The target is an SCP domain-containing protein from Thermoflavimicrobium.

Target sequence: MPKKHDNKEPAAKPKVVKPPNSKHTPPSIKEFEQEVVKLVNIEREKHGLKPLQASSKLSEIARTKSVDMKENGYFSHQSPTYGSPFEMLKEFDVSYQTAGENIAAGQTTAKAVMDSWMNSDGHRKNILSPSYTHMGVGYTKGGAMGTYWTQIFVSY

Starting minibinder sequence: QSLIEKLSKFIRENGDPNSPFVKSIIEEIESKIKNEGDIGGFHFKANDPLPKAYSFAMKAIMKMSKEELKKLVEKLKKQ

Structure prediction before any mutation:
Amino acid sequence: MPKKHDNKEPAAKPKVVKPPNSKHTPPSIKEFEQEVVKLVNIEREKHGLKPLQASSKLSEIARTKSVDMKENGYFSHQSPTYGSPFEMLKEFDVSYQTAGENIAAGQTTAKAVMDSWMNSDGHRKNILSPSYTHMGVGYTKGGAMGTYWTQIFVSY
Amino acid sequence: QSLIEKLSKFIRENGDPNSPFVKSIIEEIESKIKNEGDIGGFHFKANDPLPKAYSFAMKAIMKMSKEELKKLVEKLKKQ
């Protein structure tokens, strides 16, 4: 019996970036994402900063990240599918001068996740950075942590 | 020279233990060890070497065992 080597690459290993097609995103998902944008801009106003402009493209990317964490059972800036935030933005054709990412898991409301981020130096630094001009927010429910949240910040 | 020694040296070339870069990597490692934790935000510029250094380090870290990760954290926290 000749030895068999199954050297096939896993067919389910995605080499292609998931398209950011979210036109069927439930309204409740978008409502949570929009509330985070609102709360971010309230905090920025308190600190004398210009509001960040919401970007539907960045929100689709952020939602893709949150869904990736949920479906692949991890919590990290590094995705097994998309790589680092740097690699992910490149795959989605986002050109930027500066960028940042915040993630969270487990919080069930936009206020709870904003409170957590604002009480963390690294997260707060992104939210209050004068360098950024645009943001996107992605939220999903489910998975091992119950919820997953992603913020993406850029300056163009 | 072990992977842990080479990787800790590479990471520390980009920051001291209290820098945002090294702290963010330590937080990622500790989250993996505990299967929980708080992971801070990260900031990067398009032309900054830190995003590439982060990607390189994290690709190696994601393949390491919990025992190796514990040793790496100890080296990264040393002054």
């Amino acid at each position: 019996m000749p030895k068999k080597h199954d050297n096939k690459e896993p067919a389910a290993k995605p080499k292609v970036v998931k398209p950011p097609n979210s036109k069927h995103t439930p309204p409740s998902i978008k409502e949570f994402e929009q509330e985070v944008v609102k709360l971010v801009n309230i905090e920025r106003e308190k600190h004398g900063l210009k509001p960040l402009q919401a970007s539907s493209k960045l929100s689709e990317i952020a939602r893709t990240k949150s869904v990736d964490m949920k479906e692949n059972g991890y919590f990290s800036h590094q995705s097994p599918t998309y790589g680092s935030p740097f690699e992910m933005l490149k795959e989605f054709d986002v050109s930027y001068q500066t960028a940042g990412e915040n993630i969270a898991a487990g919080q069930t409301t936009a206020k709870a996740v904003m409170d957590s981020w604002m009480n963390s130096d690294g997260h707060r630094k992104n939210i209050l950075s004068p360098s950024y001009t645009h943001m996107g927010v992605g939220y999903t429910k489910g998975g091992a942590m119950g919820t997953y949240w992603t913020q993406i910040f850029v300056s163009y | 020279q072990s992977l842990i020694e080479k990787l800790s040296k590479f990471i520390r070339e980009n920051g001291d233990p209290n820098s945002p870069f090294v702290k963010s990597i330590i937080e990622e490692i500790e989250s993996k060890i505990k299967n929980e934790g708080d992971i801070g935000g990260f900031h990067f510029k398009a032309n900054d070497p830190l995003p590439k250094a982060y990607s390189f380090a994290m690709k190696a870290i994601m393949k390491m065992s919990k025992e190796e990760l514990k040793k790496l954290v100890e080296k990264l926290k040393k002054q």

All structures and outcomes described here are computed predictions, and none has been confirmed by experiment.

The first mutant is F42Y/K52P. Binder F42, on the strand, makes backbone hydrogen bonds to target E101 and N126, while K52, in the binder's third helix, has no steady contact. The mutant ranks lower than the starting design, which remains the incumbent, or best design so far. No reliable binding pose emerges. Proline may disrupt the helix, although the two effects cannot be separated here.

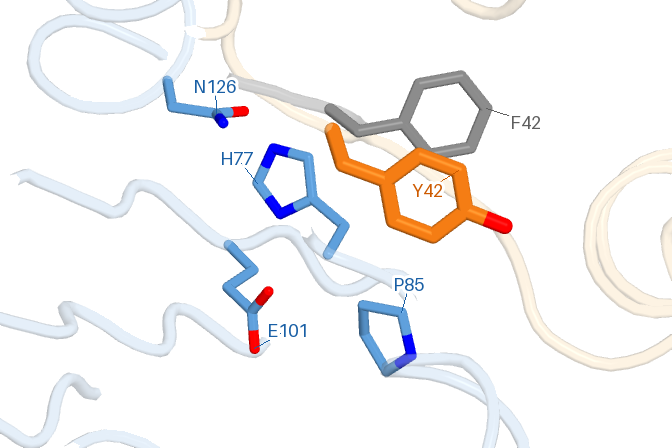
F42Y near target H77, P85, E101 and N126, with the old side chain gray, the new one orange and target residues blue. In every panel, a dashed line is a polar contact in that particular model; only those that persist from model to model count as bonds in the text.

In E28A/K59Q, binder E28 of the second helix starts out lying against target S76 and H77, hydrogen bonding to the former and to the backbone of the latter. Binder K59, in the third helix, grazes target Q78. Predicted affinity is lower, and the binder's placement becomes uncertain. Loss of the glutamate's hydrogen bonds is a plausible cause.

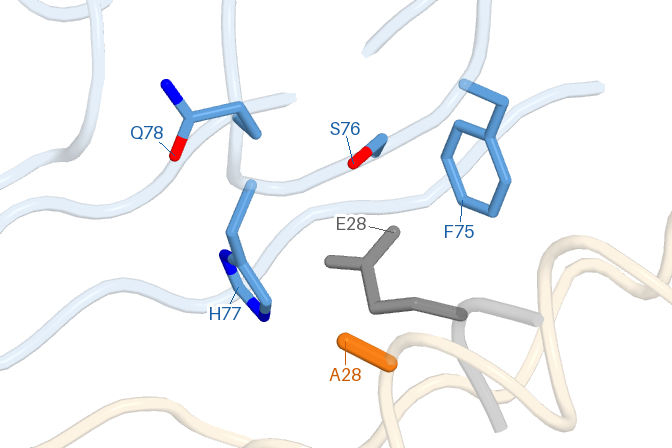
E28A beside target F75, S76, H77 and Q78.

M58K replaces a third-helix methionine that rests against target Q78. This single substitution ranks far lower and leaves no well-defined complex. Lysine is similar in length but charged, so the cost may lie in partly burying that charge.

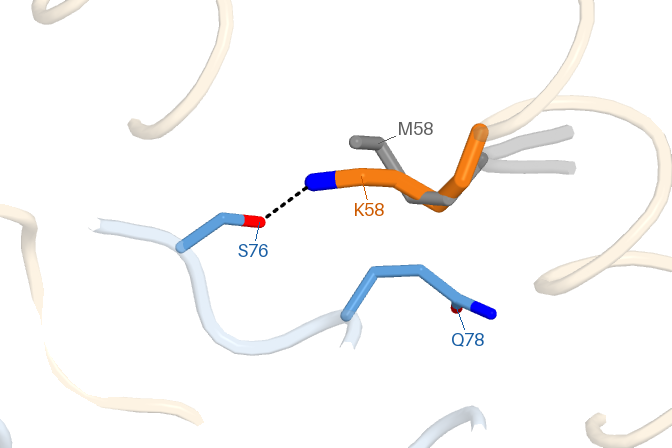
M58K with target S76 and Q78.

F42K/A46L alters the strand residue bonded to target E101 and N126, together with a loop alanine that touches target Y96 and pairs with the backbone of Q97. Predicted affinity is far lower, with no dependable pose. The strand may need a ring at position 42, or the branched leucine may fit poorly in the loop.

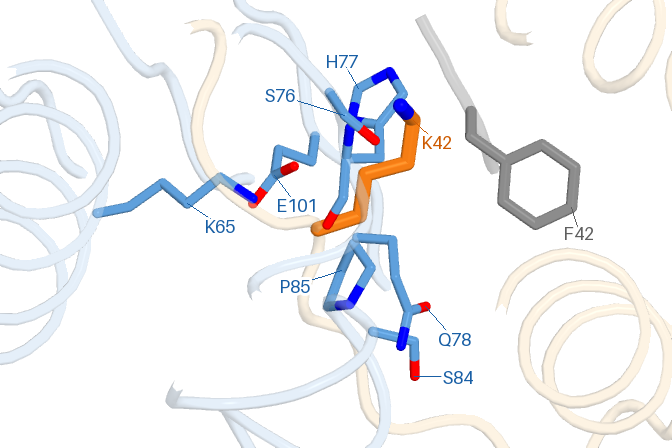
F42K laid onto the incumbent's pose, near target H77, P85 and E101.

F44R/S55A changes the strand and the third helix. Binder F44 sits among target P85, F86, L89, Y96 and A99 and pairs with the A99 backbone, while binder S55 hydrogen bonds to target S84. The mutant ranks far lower and cannot be placed with confidence. Arginine is probably ill suited to so hydrophobic a pocket, though removal of the serine hydroxyl may contribute.

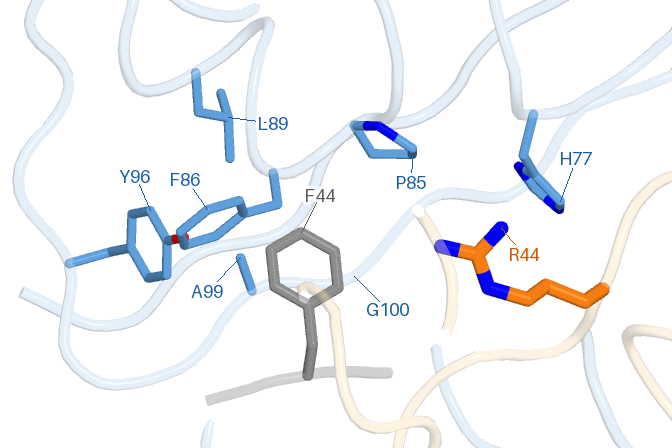
F44R laid onto the incumbent's pose, among target P85, F86, L89, Y96 and A99.

S24L/F42Y replaces a second-helix serine that has no stable contact and revisits the strand phenylalanine bonded to target E101 and N126. Predicted affinity is far higher, and the mutant becomes the incumbent. Binder L24 now lies against target H77, while binder Y42 keeps the backbone bonds and adds contacts with target H77 and P85. Better packing around that histidine may explain the gain, although neither substitution is isolated. Since tyrosine is accommodated here, K52P is the likelier liability in the first mutant.

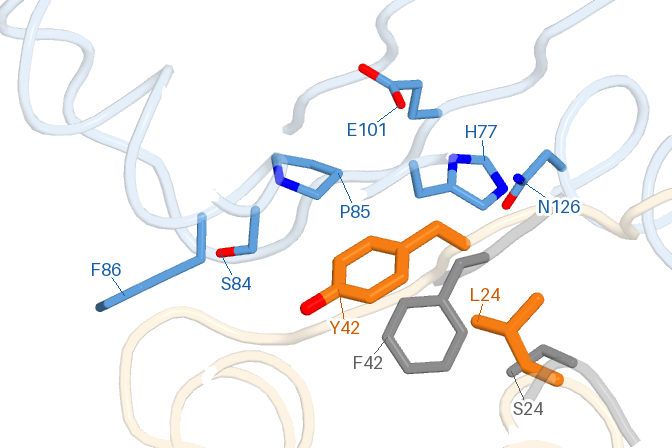
S24L/F42Y with target H77, P85, E101 and N126.

H43Q exchanges a strand histidine that touches and hydrogen bonds to target Y132. The mutant ranks higher, and the substitution is carried forward. Glutamine makes both kinds of contact with target N126 instead. Its flexible amide may secure the strand by engaging a residue that already bonds to the backbone of binder Y42.

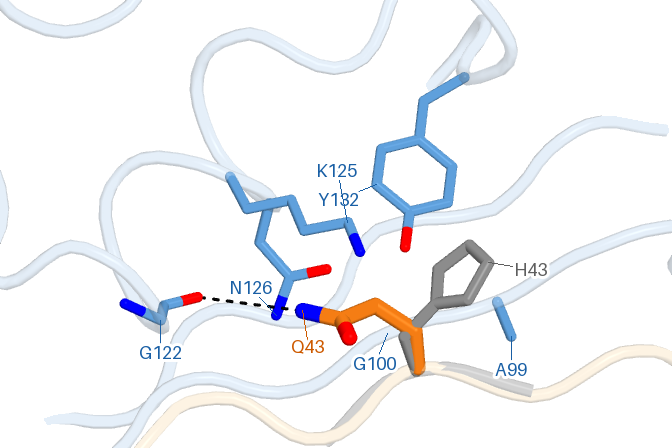
H43Q near target K125, N126 and Y132.

L24V/A46E shortens the binder's leucine, which by now only brushes target H77, and puts an acid at the loop position that meets target Y96 and Q97. Predicted affinity is far lower. The contacts at both positions are unchanged and do not explain the loss.

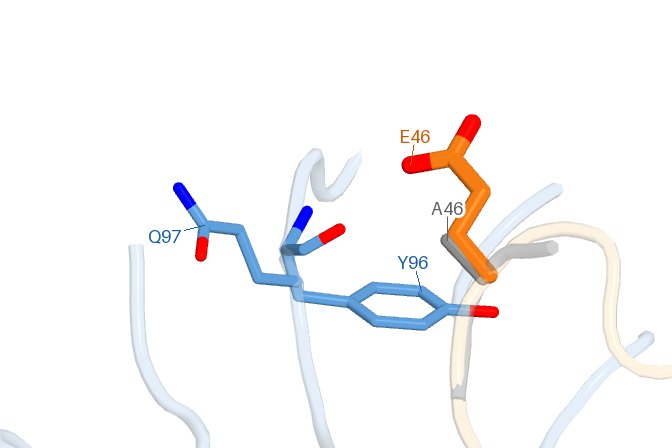
A46E beside target Y96 and Q97.

In G41N/F44V, the binder's loop glycine is initially in light contact with target H77, E101, N102, G122, H123 and N126, and its phenylalanine occupies the hydrophobic pocket. The pair ranks far lower and yields no trustworthy pose. Asparagine may crowd a closely surrounded position, and valine is probably too small to fill the pocket; either could suffice.

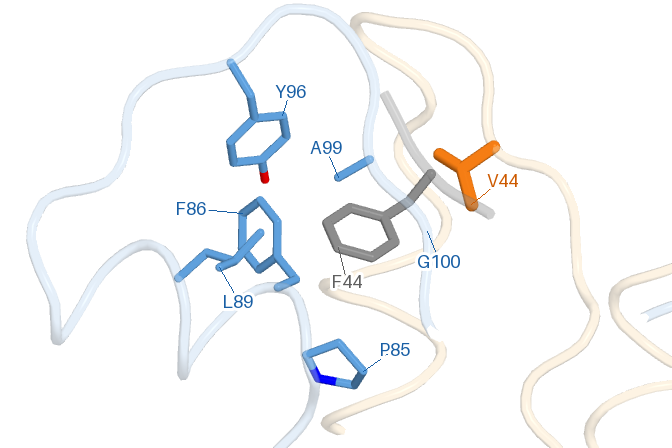
F44V laid onto the incumbent's pose, among target P85, F86, L89, Y96 and A99.

A46K/P51A replaces the loop alanine beside target Y96 and Q97 and a third-helix proline resting on target F86. Predicted affinity is higher, and both substitutions pass into the incumbent. Binder K46 retains the earlier contacts and also packs against target Q97, binder A51 still meets target F86, and binder S55 gains contact with target E87. The long, unbranched lysine may offer useful surface, or removing proline may let the helix settle differently. Length alone seems insufficient at position 46, since leucine and glutamate both appear in mutants that rank far lower.

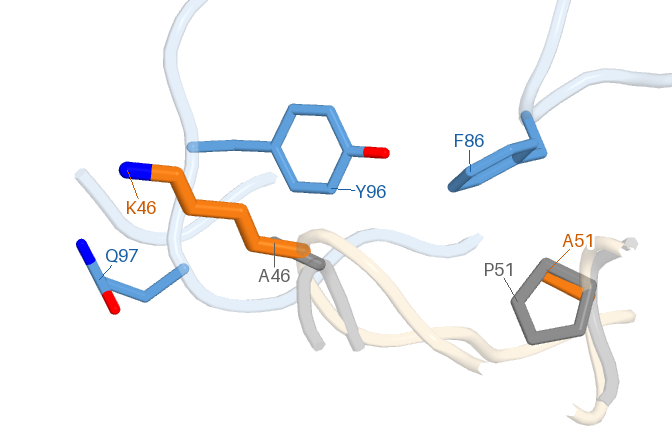
A46K/P51A with target F86, Y96 and Q97.

L24A trims the second-helix leucine, whose only contact is a glancing one with target H77. The mutant ranks lower. Alanine makes no consistent contact, which suggests that the leucine's reach is useful even at the edge of the interface. The shorter valine may likewise account for part of the loss in L24V/A46E.

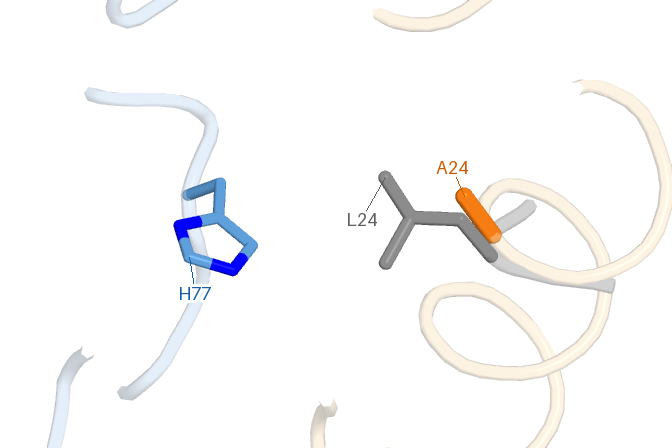
L24A and target H77.

I39M/D48V changes two binder loop residues. I39 leans on target F75 and makes a backbone hydrogen bond to target H123, while D48 just reaches target F86. Predicted affinity is far lower, and the binding mode is unresolved. Flexible methionine may hold the loop less firmly than isoleucine, or the aspartate may matter to the shape of its own loop.

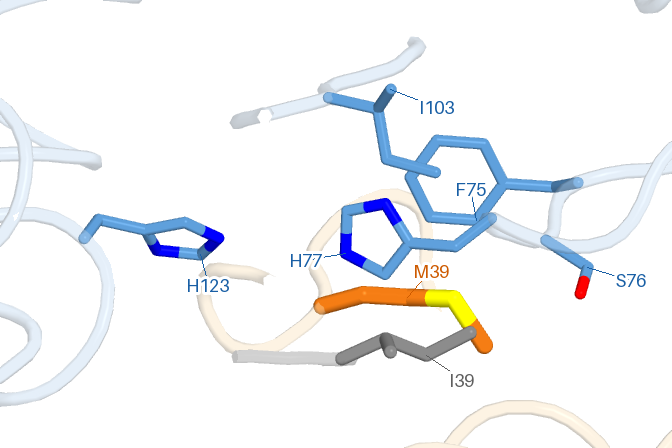
I39M near target F75, H77 and H123.

D38H/D48Y replaces two loop aspartates with marginal contacts, the first to target S120 and H123 and the second to target F86. It ranks far lower. Binder H38 keeps its faint contacts, whereas Y48 has no steady partner. Elsewhere, binder Q43 and K45 gain contact with target K125 and T98, respectively, and binder S55 loses target E87. These mixed shifts do not readily explain so large a drop, although the aspartates may support the loops' conformations.

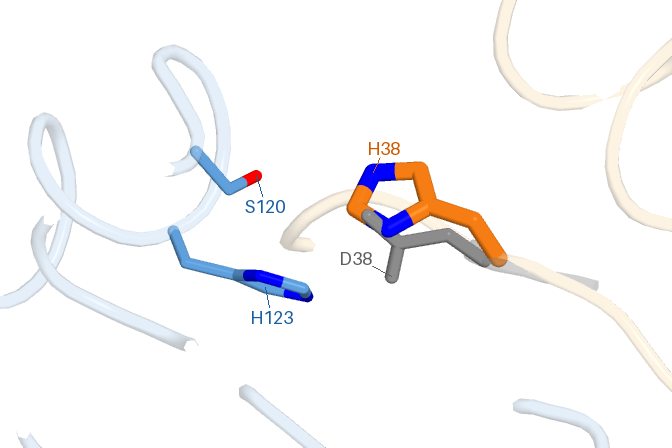
D38H beside target S120 and H123.

G40S/Y54F alters a loop glycine whose backbone bonds to target H77 and a third-helix tyrosine lying against target S84. Predicted affinity is essentially unchanged, and the incumbent stays. Serine preserves the backbone bond, phenylalanine touches both target H77 and S84, and binder E28 gains packing against that histidine. The tyrosine hydroxyl thus appears dispensable, and added contacts need not bring an advantage.

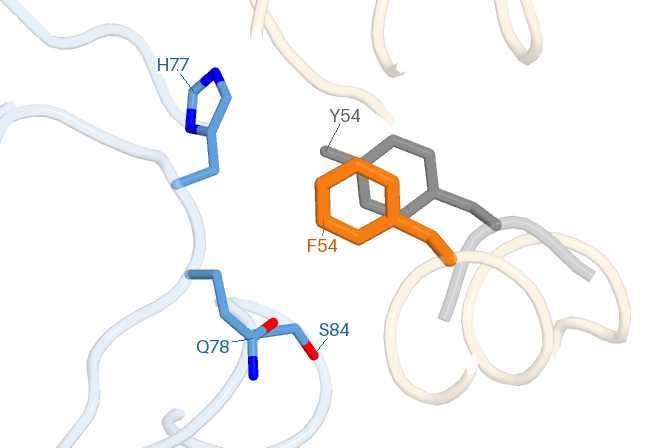
Y54F with target H77, Q78 and S84.

E28R/M58R puts arginine in place of both the glutamate bonded to target S76 and H77 and the methionine against target Q78. The mutant ranks far lower, without a credible pose. Arginine cannot accept hydrogen bonds as the carboxylate does, and it repeats the positive charge of M58K, so both substitutions are plausible causes.

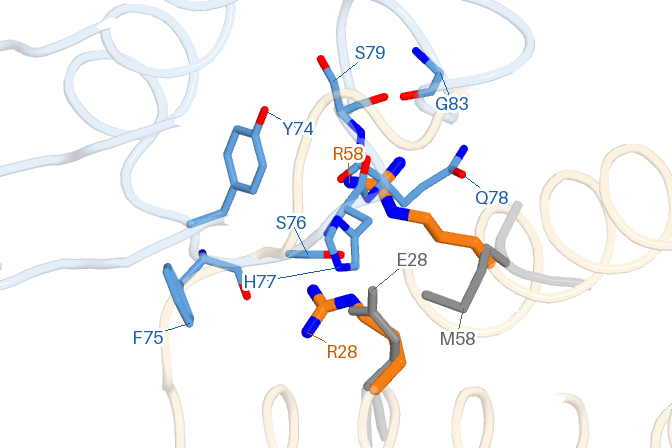
E28R/M58R laid onto the incumbent's pose, near target S76, H77 and Q78.

Y42H changes the strand ring that rests on target H77 and P85, at a position whose backbone bonds to target E101 and N126. The mutant ranks about level with the incumbent and is not adopted. All of these contacts persist, suggesting that a smaller polar ring can serve as well as tyrosine.

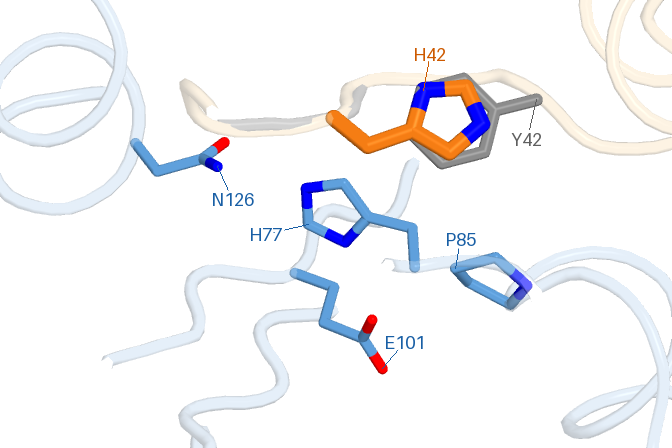
Y42H among target H77, P85, E101 and N126.

D48N/Y54H neutralizes the loop aspartate that skims target F86 and places histidine at the helix position against target S84. Predicted affinity is far lower. Neither new residue holds a steady contact, and binder S55 trades its hydrogen bond to target S84 and its packing on target E87 for a hydrogen bond to E87. Position 54 may need the larger, less polar ring of tyrosine or phenylalanine to seat the helix, though the lost charge at position 48 could also be responsible.

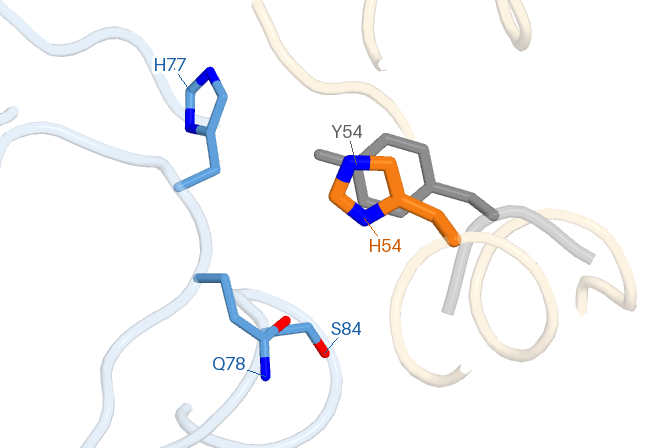
Y54H with target H77, Q78 and S84.

D48E/M58F lengthens the same aspartate near target F86 and replaces the methionine on target Q78 with an aromatic residue. The mutant ranks far lower, and its position on the target is uncertain. A rigid ring may not fit where methionine can adapt. However, every mutant that alters binder D48 ranks far lower, so that residue may matter too, although it is never changed alone.

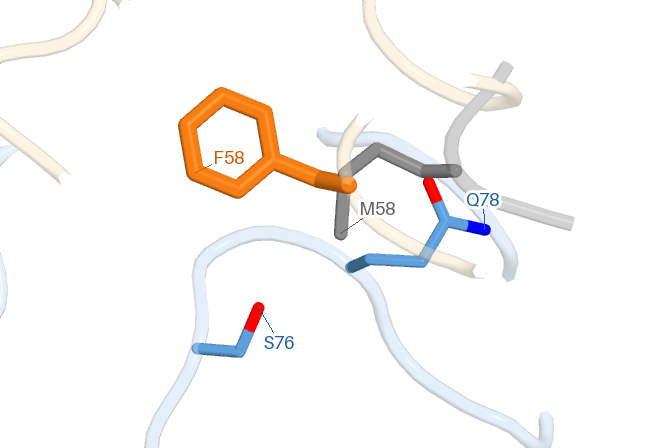
M58F beside target S76 and Q78.

The best design overall is therefore S24L/F42Y/H43Q/A46K/P51A, which has a confidently modelled interface and far higher predicted affinity than the starting design.

Final sequence: QSLIEKLSKFIRENGDPNSPFVKLIIEEIESKIKNEGDIGGYQFKKNDPLAKAYSFAMKAIMKMSKEELKKLVEKLKKQ

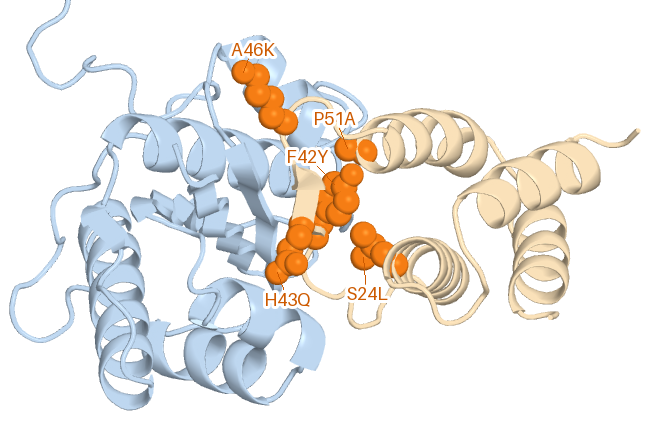
The final complex, with the target pale blue, the binder pale orange and the side chains that differ from the start as orange spheres.

Against this target, the predictions favor a binder whose strand and following loop pair, through the backbones of positions 42, 44 and 46, with target E101, A99 and Q97. The preferred side chains are tyrosine or histidine at 42 against target H77 and P85, glutamine at 43 to reach target N126, and phenylalanine at 44 in the pocket formed by target P85, F86, L89, Y96 and A99. Lysine at 46 and alanine at 51 are favored as a pair.

Around this core, the target loop from F75 to Q78 is best met by binder leucine at 24, a hydrogen-bonding glutamate at 28, isoleucine at 39 and a neutral, flexible methionine at 58. The binder's third helix covers target S84 with tyrosine or phenylalanine at 54 and serine at 55. In the final model it also sets K52 against target F86 and M62 against target Q78, and its K59 forms a salt bridge with target E87.

The predictions most directly disfavor lysine at binder position 58 and alanine at 24. On the weaker evidence of paired substitutions, they also argue against a charged or small residue at 44, lysine at 42, leucine or glutamate at 46, proline at 52, histidine at 54, arginine or phenylalanine at 58, and replacement of binder E28, D38, I39, G41 or D48.